The starting design is a nanobody of 119 residues, set against the heme response regulator HssR from Bacillota, or possibly one domain of it. All structures and binding effects described here are computed, not measured.

Target: MILTYKEFSLLACLMENAGRAFTREQLLETVWGYDYEGGTRTVDVHVQTLRTKLGESGRFIETVRGVGYRFGE

Starting design: QVQLQESGGGLVQAGGSLRLSCAASGSDVFRYFAGWYRQAPGKLRELVAAILGNGAIGYADSVKGRFTISRDNAKNTVYLQMNSLKAEDTAVYYCNAMTLRSGRPDSYWGQGTQVTVSS

A model of the two together, with the target as the first chain:
């Protein structure tokens, strides 16, 4: 099983900034790029996929209500 | 107490290969997540390769096709095989494990091993 480039990039962004909450818009810009035309739902789908691939460690990716996502410390 | 110890770094010529190892003591910490990061002077720390608890593997674009992460659960050890090394790969390489303790995420780091690639 291999992570896609976007799945890995999203994971890397969150892990490298553990404890920092990102909005979906910030994650979209950082991982997909400033000129990406898709919506922020793409971020939600990738987080869901990452959580599944992480198994029990999916708990490290936290939803921050009203904000977006962060990697837990 | 979990401790991570990297080894296998050193000086190598461009185009050469190195194999890094990271041995964990204390518990079965690599079964959940293992990662290799690197940090060059004046640069941000970068996640280079990761292997997840379910066996999924990911690489940074800058190393894909050249580096291979693997895990030996019986030895509680994670490896990074680095081939076709470039000067840009010069950095301190850190291994990282993540686990849940009492339902909380927890993270462990090695002290790092220097990799220097000369041209």
């Amino acid at each position: 099983m291999i992570l896609t480039y976007k799945e890995f990039s999203l994971l890397a962004c969150l892990m490298e900034n553990a404890g920092r909450a990102f909005t979906r818009e910030q994650l979209l810009e950082t991982v997909w790029g400033y000129d990406y035309e898709g919506g922020t739902r793409t971020v939600d789908v990738h987080v869901q996929t990452l959580r599944t691939k992480l198994g029990e460690s999916g708990r490290f990716i936290e939803t921050v209500r009203g904000v977006g996502y962060r990697f837990g410390e | 107490q979990v401790q991570l110890q990297e080894s296998g770094g050193g000086l190598v010529q461009a185009g050469g290969s190195l194999r890094l190892s990271c041995a964990a003591s204390g518990s079965d910490v690599f079964r959940y997540f293992a990662g290799w990061y690197r940090q060059a002077p004046g640069k941000l720390r970068e996640l280079v390769a990761a292997i997840l608890g379910n066996g999924a593997i990911g690489y940074a674009d800058s190393v894909k096709g050249r580096f291979t992460i693997s895990r030996d659960n019986a030895k509680n050890t994670v490896y990074l095989q680095m081939n076709s090394l470039k000067a840009e790969d010069t950095a301190v390489y850190y291994c990282n494990a993540m686990t849940l303790r009492s339902g909380r995420p927890d993270s462990y780091w090695g002290q790092g091993t220097q990799v220097t690639v000369s041209s």

Numbering runs sequentially along each chain, without an antibody scheme. Residues belong to the binder unless marked as the target's.

In CDR1, Tyr32 meets target Glu56 and Ser57, and Phe33 rests on target Met15. In CDR2, Leu52 contacts target Leu54, Asn54 hydrogen-bonds to the backbone of target Lys53, and Ile57 pairs backbone to backbone with target Met1 and Leu3. CDR3 gathers Met98, Leu100 and Pro105 around target Phe60. From the framework, Leu47 and Asp61 lie along the target helix carrying Tyr5 and Phe8.

The best design so far, initially this one, is the baseline for each set of edits.

## Design 1: I57P and G58D

Relative to the baseline, I57P with G58D makes the predicted interaction weaker, and no reliable pose emerges. Proline lacks the amide hydrogen that Ile57 can offer in backbone pairing, while aspartate puts a charge near nonpolar target Leu3 and Phe8. Either could be responsible.

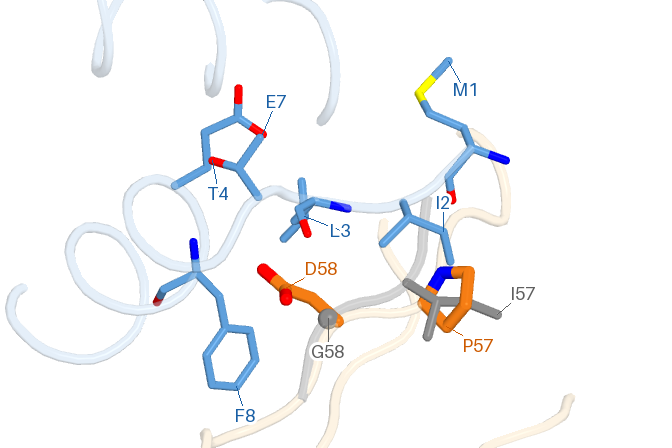
I57P and G58D laid onto the earlier pose near target Met1, Leu3 and Phe8, with old side chains gray, new ones orange and target residues blue. In every panel, a dashed line is a polar contact in that particular model; the discussion ignores those that don't recur across predictions.

## Design 2: L52Q and R104E

Here L52Q with R104E lowers predicted binding, leaving the pose uncertain. Arg104 has no stable target contact, whereas Leu52 sits against target Leu54. The polar glutamine is the likelier cause, though this pair cannot establish that.

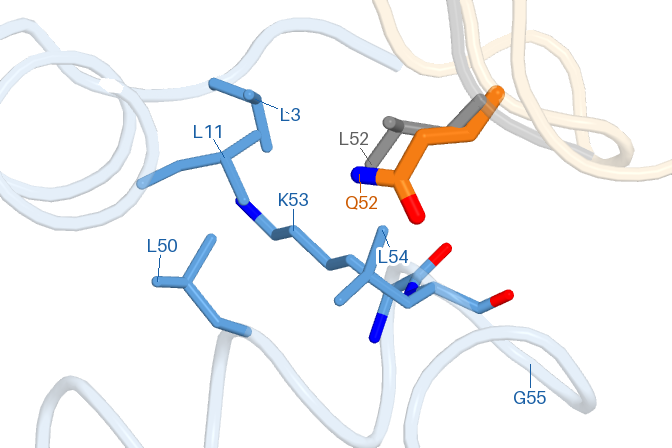
L52Q overlaid on the earlier pose near target Leu3, Leu11 and Leu54.

## Design 3: G55I and D106R

What G55I and D106R do together is reduce expected binding, again without a dependable pose. Gly55 only grazes target Met1, and Asp106 makes no lasting contact, so the contacts explain little. Isoleucine may strain a loop shape that glycine allows.

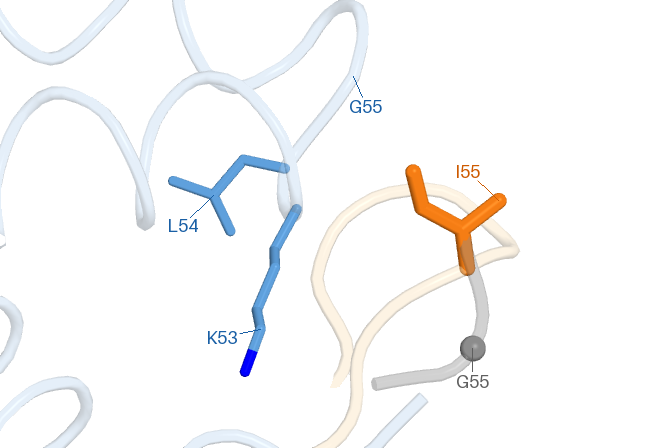
G55I near target Lys53, Leu54 and Gly55.

## Design 4: I57L

As a result of I57L, predicted affinity increases, and this becomes the baseline. Backbone pairing with target Met1 and Leu3 persists. Elsewhere, Ala60 gains target Phe8 while Leu100 leaves target Arg59. The contacts at position 57 itself do not explain the gain.

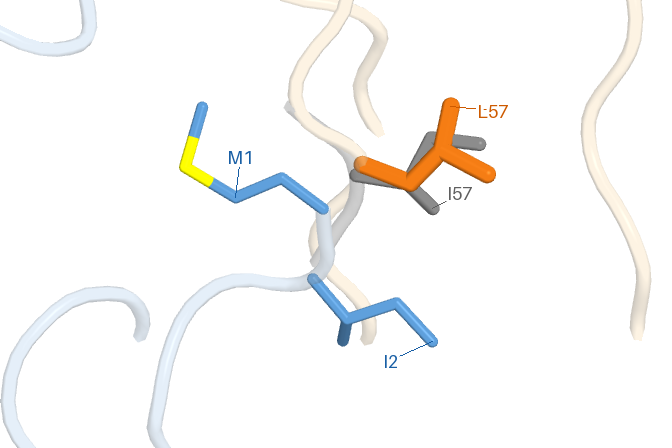
I57L beside target Met1 and Ile2.

## Design 5: G103L

G103L makes the modelled interaction neither stronger nor weaker, so the baseline stays. The backbone hydrogen bond from Gly103 to target Arg59 gives way to a glancing touch, while Leu100 picks up target Glu56. These changes may cancel.

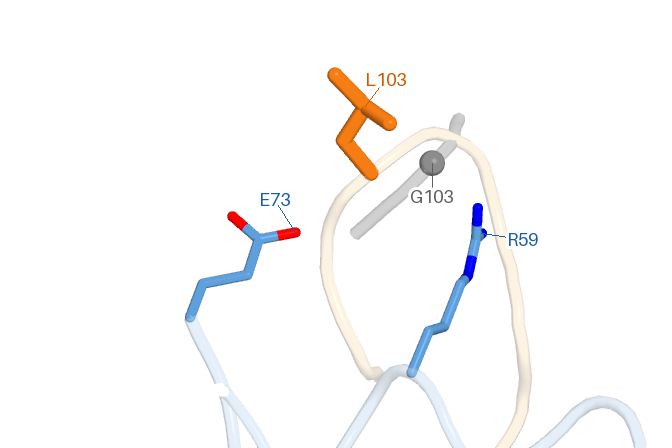
G103L near target Arg59 and Glu73, with the old binder laid onto the new pose.

## Design 6: L52Q

Here L52Q alone sharply lowers predicted binding, and the binder cannot be placed with confidence. In the baseline, Leu52 nestles against target Leu3 and Leu54. A polar amide probably pays to shed water there without finding hydrogen-bond partners.

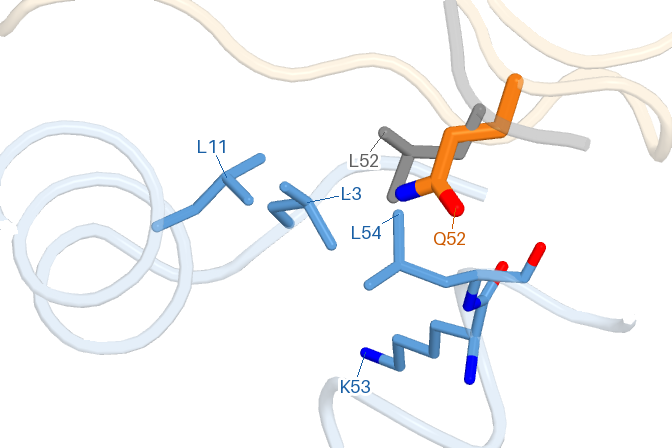
L52Q superimposed on the earlier pose among target Leu3, Leu11 and Leu54.

## Design 7: N54Y

What N54Y does is reduce computed binding. Tyrosine leans on target Gly55 but gives up asparagine's hydrogen bond to the target Lys53 backbone. Other contacts shift both ways, with Leu52 reaching target Leu11 and Ala60 losing target Phe8. The small amide seems more useful than a ring.

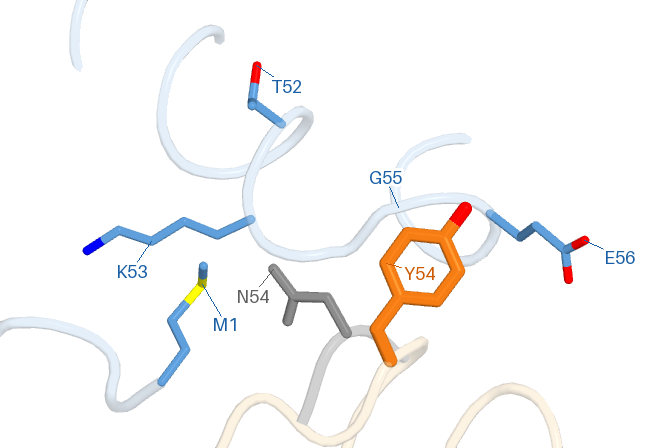
N54Y near target Lys53, Gly55 and Glu56.

## Design 8: F33W

With F33W, predicted affinity decreases, and no trustworthy pose is found. Phe33 lies on target Met15, a favorable pairing of ring and sulfur-containing chain. Tryptophan is also aromatic but may be too large for the space.

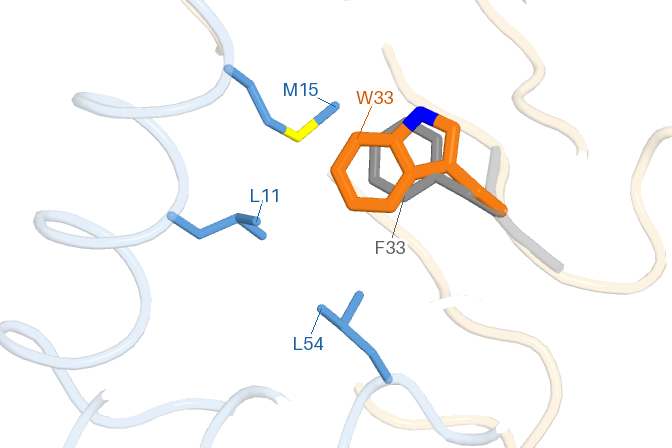
F33W placed on the earlier pose near target Leu11, Met15 and Leu54.

## Design 9: L52I

Relative to the baseline, L52I makes the predicted interaction weaker. Isoleucine keeps target Leu54 and swaps target Leu3 for Leu11, but Asn54 loses its hydrogen bond and Met98 loses target Phe60. Branching near the backbone may unsettle the fit, so hydrophobicity alone seems insufficient.

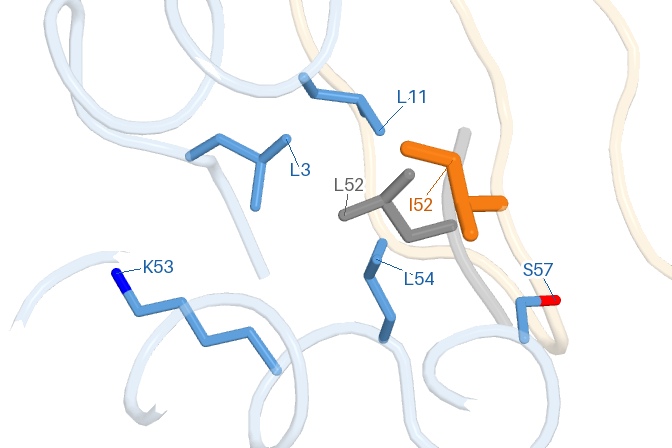
L52I among target Leu3, Leu11 and Leu54.

## Design 10: L52F and A56T

Here L52F with A56T greatly raises predicted binding, and both are carried forward. Phe52 spans target Leu11, Leu54 and Ser57. Where Ala56 touches target Met1, Thr56 meets target Leu3 and hydrogen-bonds to the target Lys53 backbone.

Leu57 also gains target Ile2, although Met98 loses target Met15 and Phe60. Fuller packing and the added polar bond are both plausible causes, and this design cannot separate them.

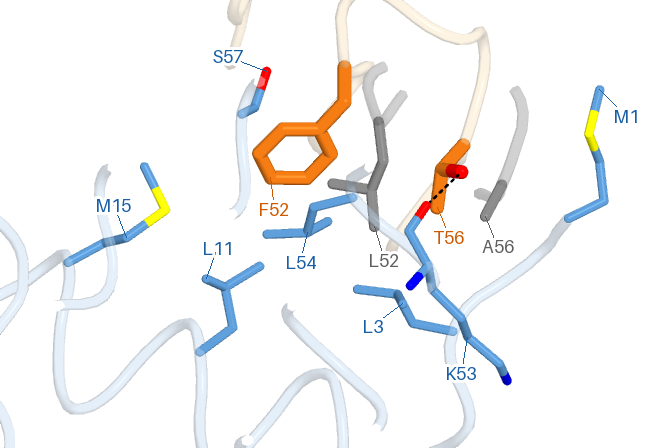
L52F and A56T near target Leu3, Leu11, Lys53, Leu54 and Ser57.

## Design 11: F52V and N54H

What F52V and N54H do together is reduce expected binding steeply. Of the ring's partners, valine retains only target Leu54, and histidine drops the hydrogen bond to target Lys53. Gains elsewhere, such as Phe33 on target Phe71, apparently cannot compensate.

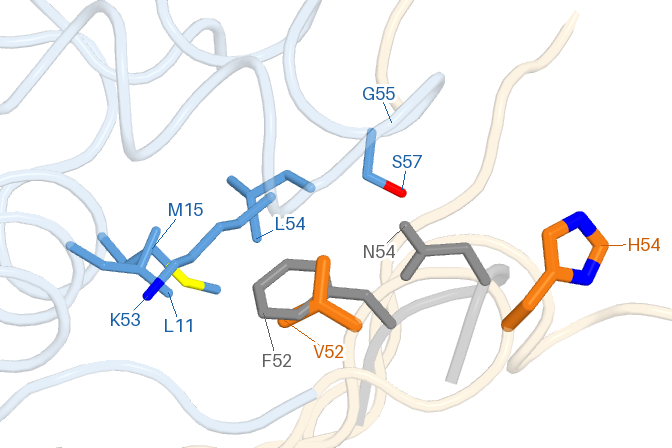
F52V and N54H near target Leu11, Lys53, Leu54 and Ser57.

## Design 12: N54H

As a result of N54H alone, predicted affinity decreases. His54 finds no consistent partner to replace the target Lys53 backbone, though Phe52 gains target Met15. The drop is smaller than in design 11, suggesting that valine adds its own cost there.

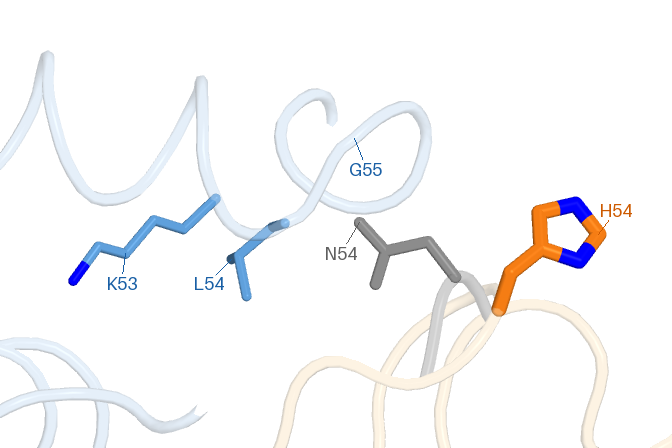
N54H beside target Lys53, Leu54 and Gly55.

## Design 13: S102D

S102D leaves the modelled interaction about as strong as the baseline's and is not kept. Neither serine nor aspartate holds a target contact, which probably explains the tolerance. Nearby, Met98 regains target Phe60 as Leu100 loses it.

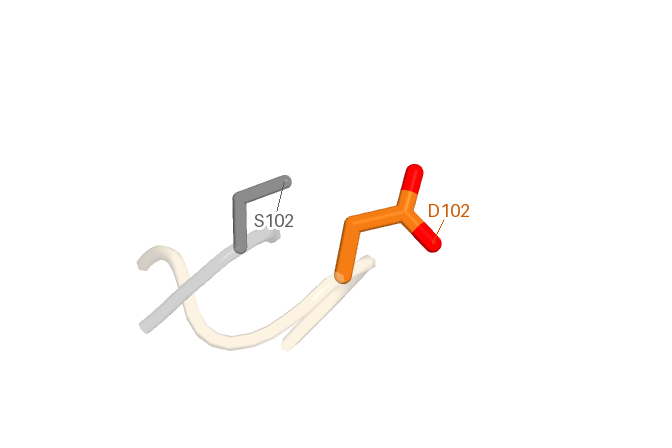
S102D, with no target residue close enough to draw.

## Design 14: L57I

Here L57I keeps predicted binding roughly steady, and leucine stays. Isoleucine loses the packing against target Ile2 but preserves the backbone pairing. Leucine's advantage in design 4 evidently depends on the surrounding residues or is not robust.

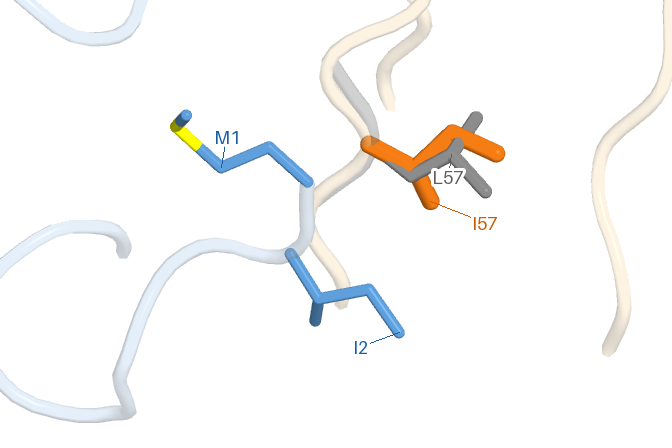
L57I next to target Met1 and Ile2.

## Design 15: F52L and P105G

What F52L and P105G do is cut computed binding heavily. Leucine keeps target Leu54 but misses target Leu11 and Ser57. Glycine trades proline's packing on target Phe60 and Gly72 for backbone hydrogen bonding with target Glu73, and may loosen CDR3. Both edits remove nonpolar surface, so the blame cannot be divided.

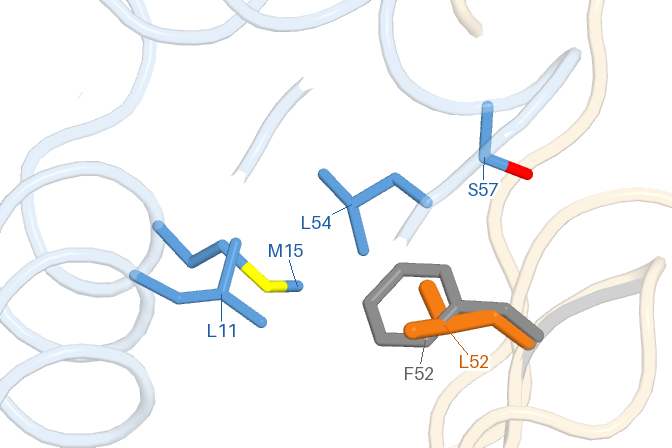
F52L near target Leu11, Met15, Leu54 and Ser57.

## Design 16: L57Q

After L57Q, predicted affinity holds about level, and the baseline is unchanged. Contact with target Ile2 disappears, but backbone bonds to target Met1 and Leu3 remain. Glutamine is tolerated here, unlike at position 52, probably because the main chain does most of the work.

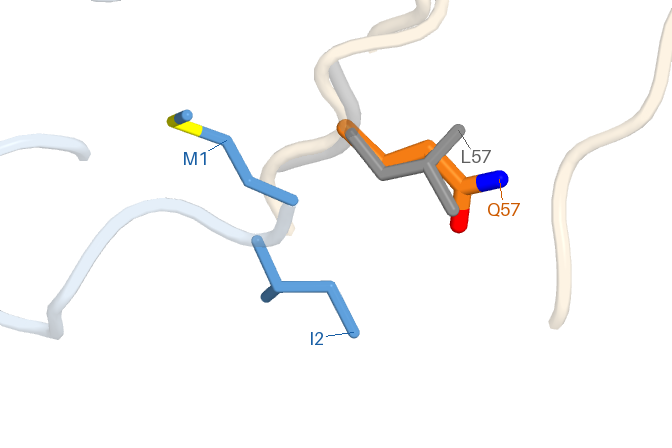
L57Q alongside target Met1 and Ile2.

## Design 17: M98R

Relative to the baseline, M98R makes the predicted interaction stronger, and it is carried forward. Methionine at this stage touches only target Phe71, while arginine also reaches target Met15 and Phe60. Leu47 gains target Met15 too. Arginine's long chain offers packing surface, and its charged end may interact favorably with the aromatic rings.

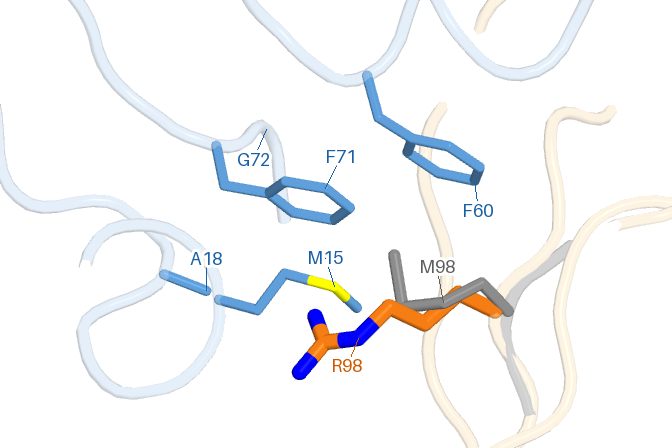
M98R among target Met15, Phe60 and Phe71.

## Design 18: L57I

Here L57I, now alongside Arg98, keeps expected binding about steady and is not adopted. Backbone pairing again survives the loss of target Ile2, while Thr56 adds packing on target Lys53.

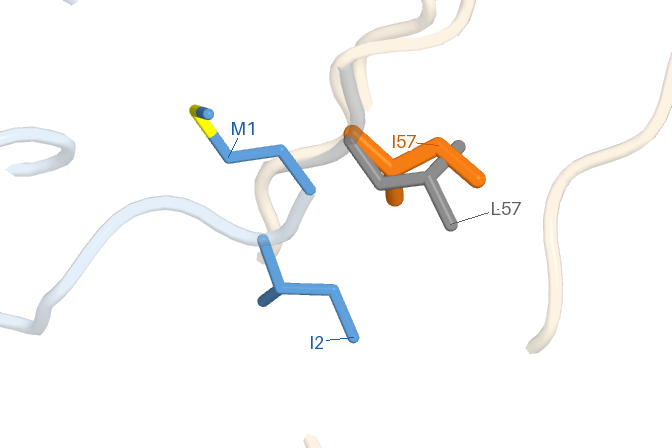
L57I close to target Met1 and Ile2.

## The final design and what the target wants

The best overall is design 17, which carries L52F, A56T, I57L and M98R and is predicted to bind far better than the start. Its modelled interface is confident and includes a salt bridge from Arg31 to target Glu56.

Final design: QVQLQESGGGLVQAGGSLRLSCAASGSDVFRYFAGWYRQAPGKLRELVAAIFGNGTLGYADSVKGRFTISRDNAKNTVYLQMNSLKAEDTAVYYCNARTLRSGRPDSYWGQGTQVTVSS

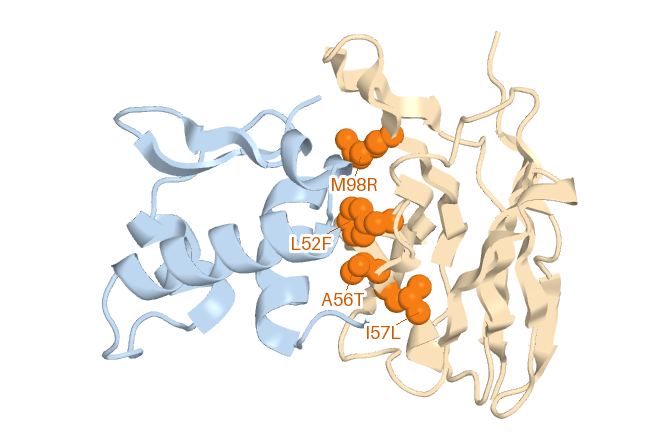
The whole final complex, with the target pale blue, the binder pale orange and side chains that differ from the start as orange spheres.

The predictions favor a large hydrophobic side chain at binder position 52, against target Leu11 and Leu54. The best combination has phenylalanine there and threonine at 56, with both Thr56 and Asn54 bonding to the target Lys53 backbone. Position 57 appears mainly to need a backbone that can pair with target Met1 and Leu3, with leucine, isoleucine and glutamine comparable in the later designs.

Around target Met15, Phe60 and Phe71, the predictions favor arginine at 98 and keeping Phe33. Tyr32, Leu47, Asp61 and Leu100 also support the modelled interface but are untested, while positions 102 and 103 tolerate the edits tried.

The predictions argue against glutamine or isoleucine at 52, tyrosine or histidine at 54, and tryptophan at 33. Valine at 52, proline at 57 and glycine at 105 also merit caution, although each is seen only alongside another edit.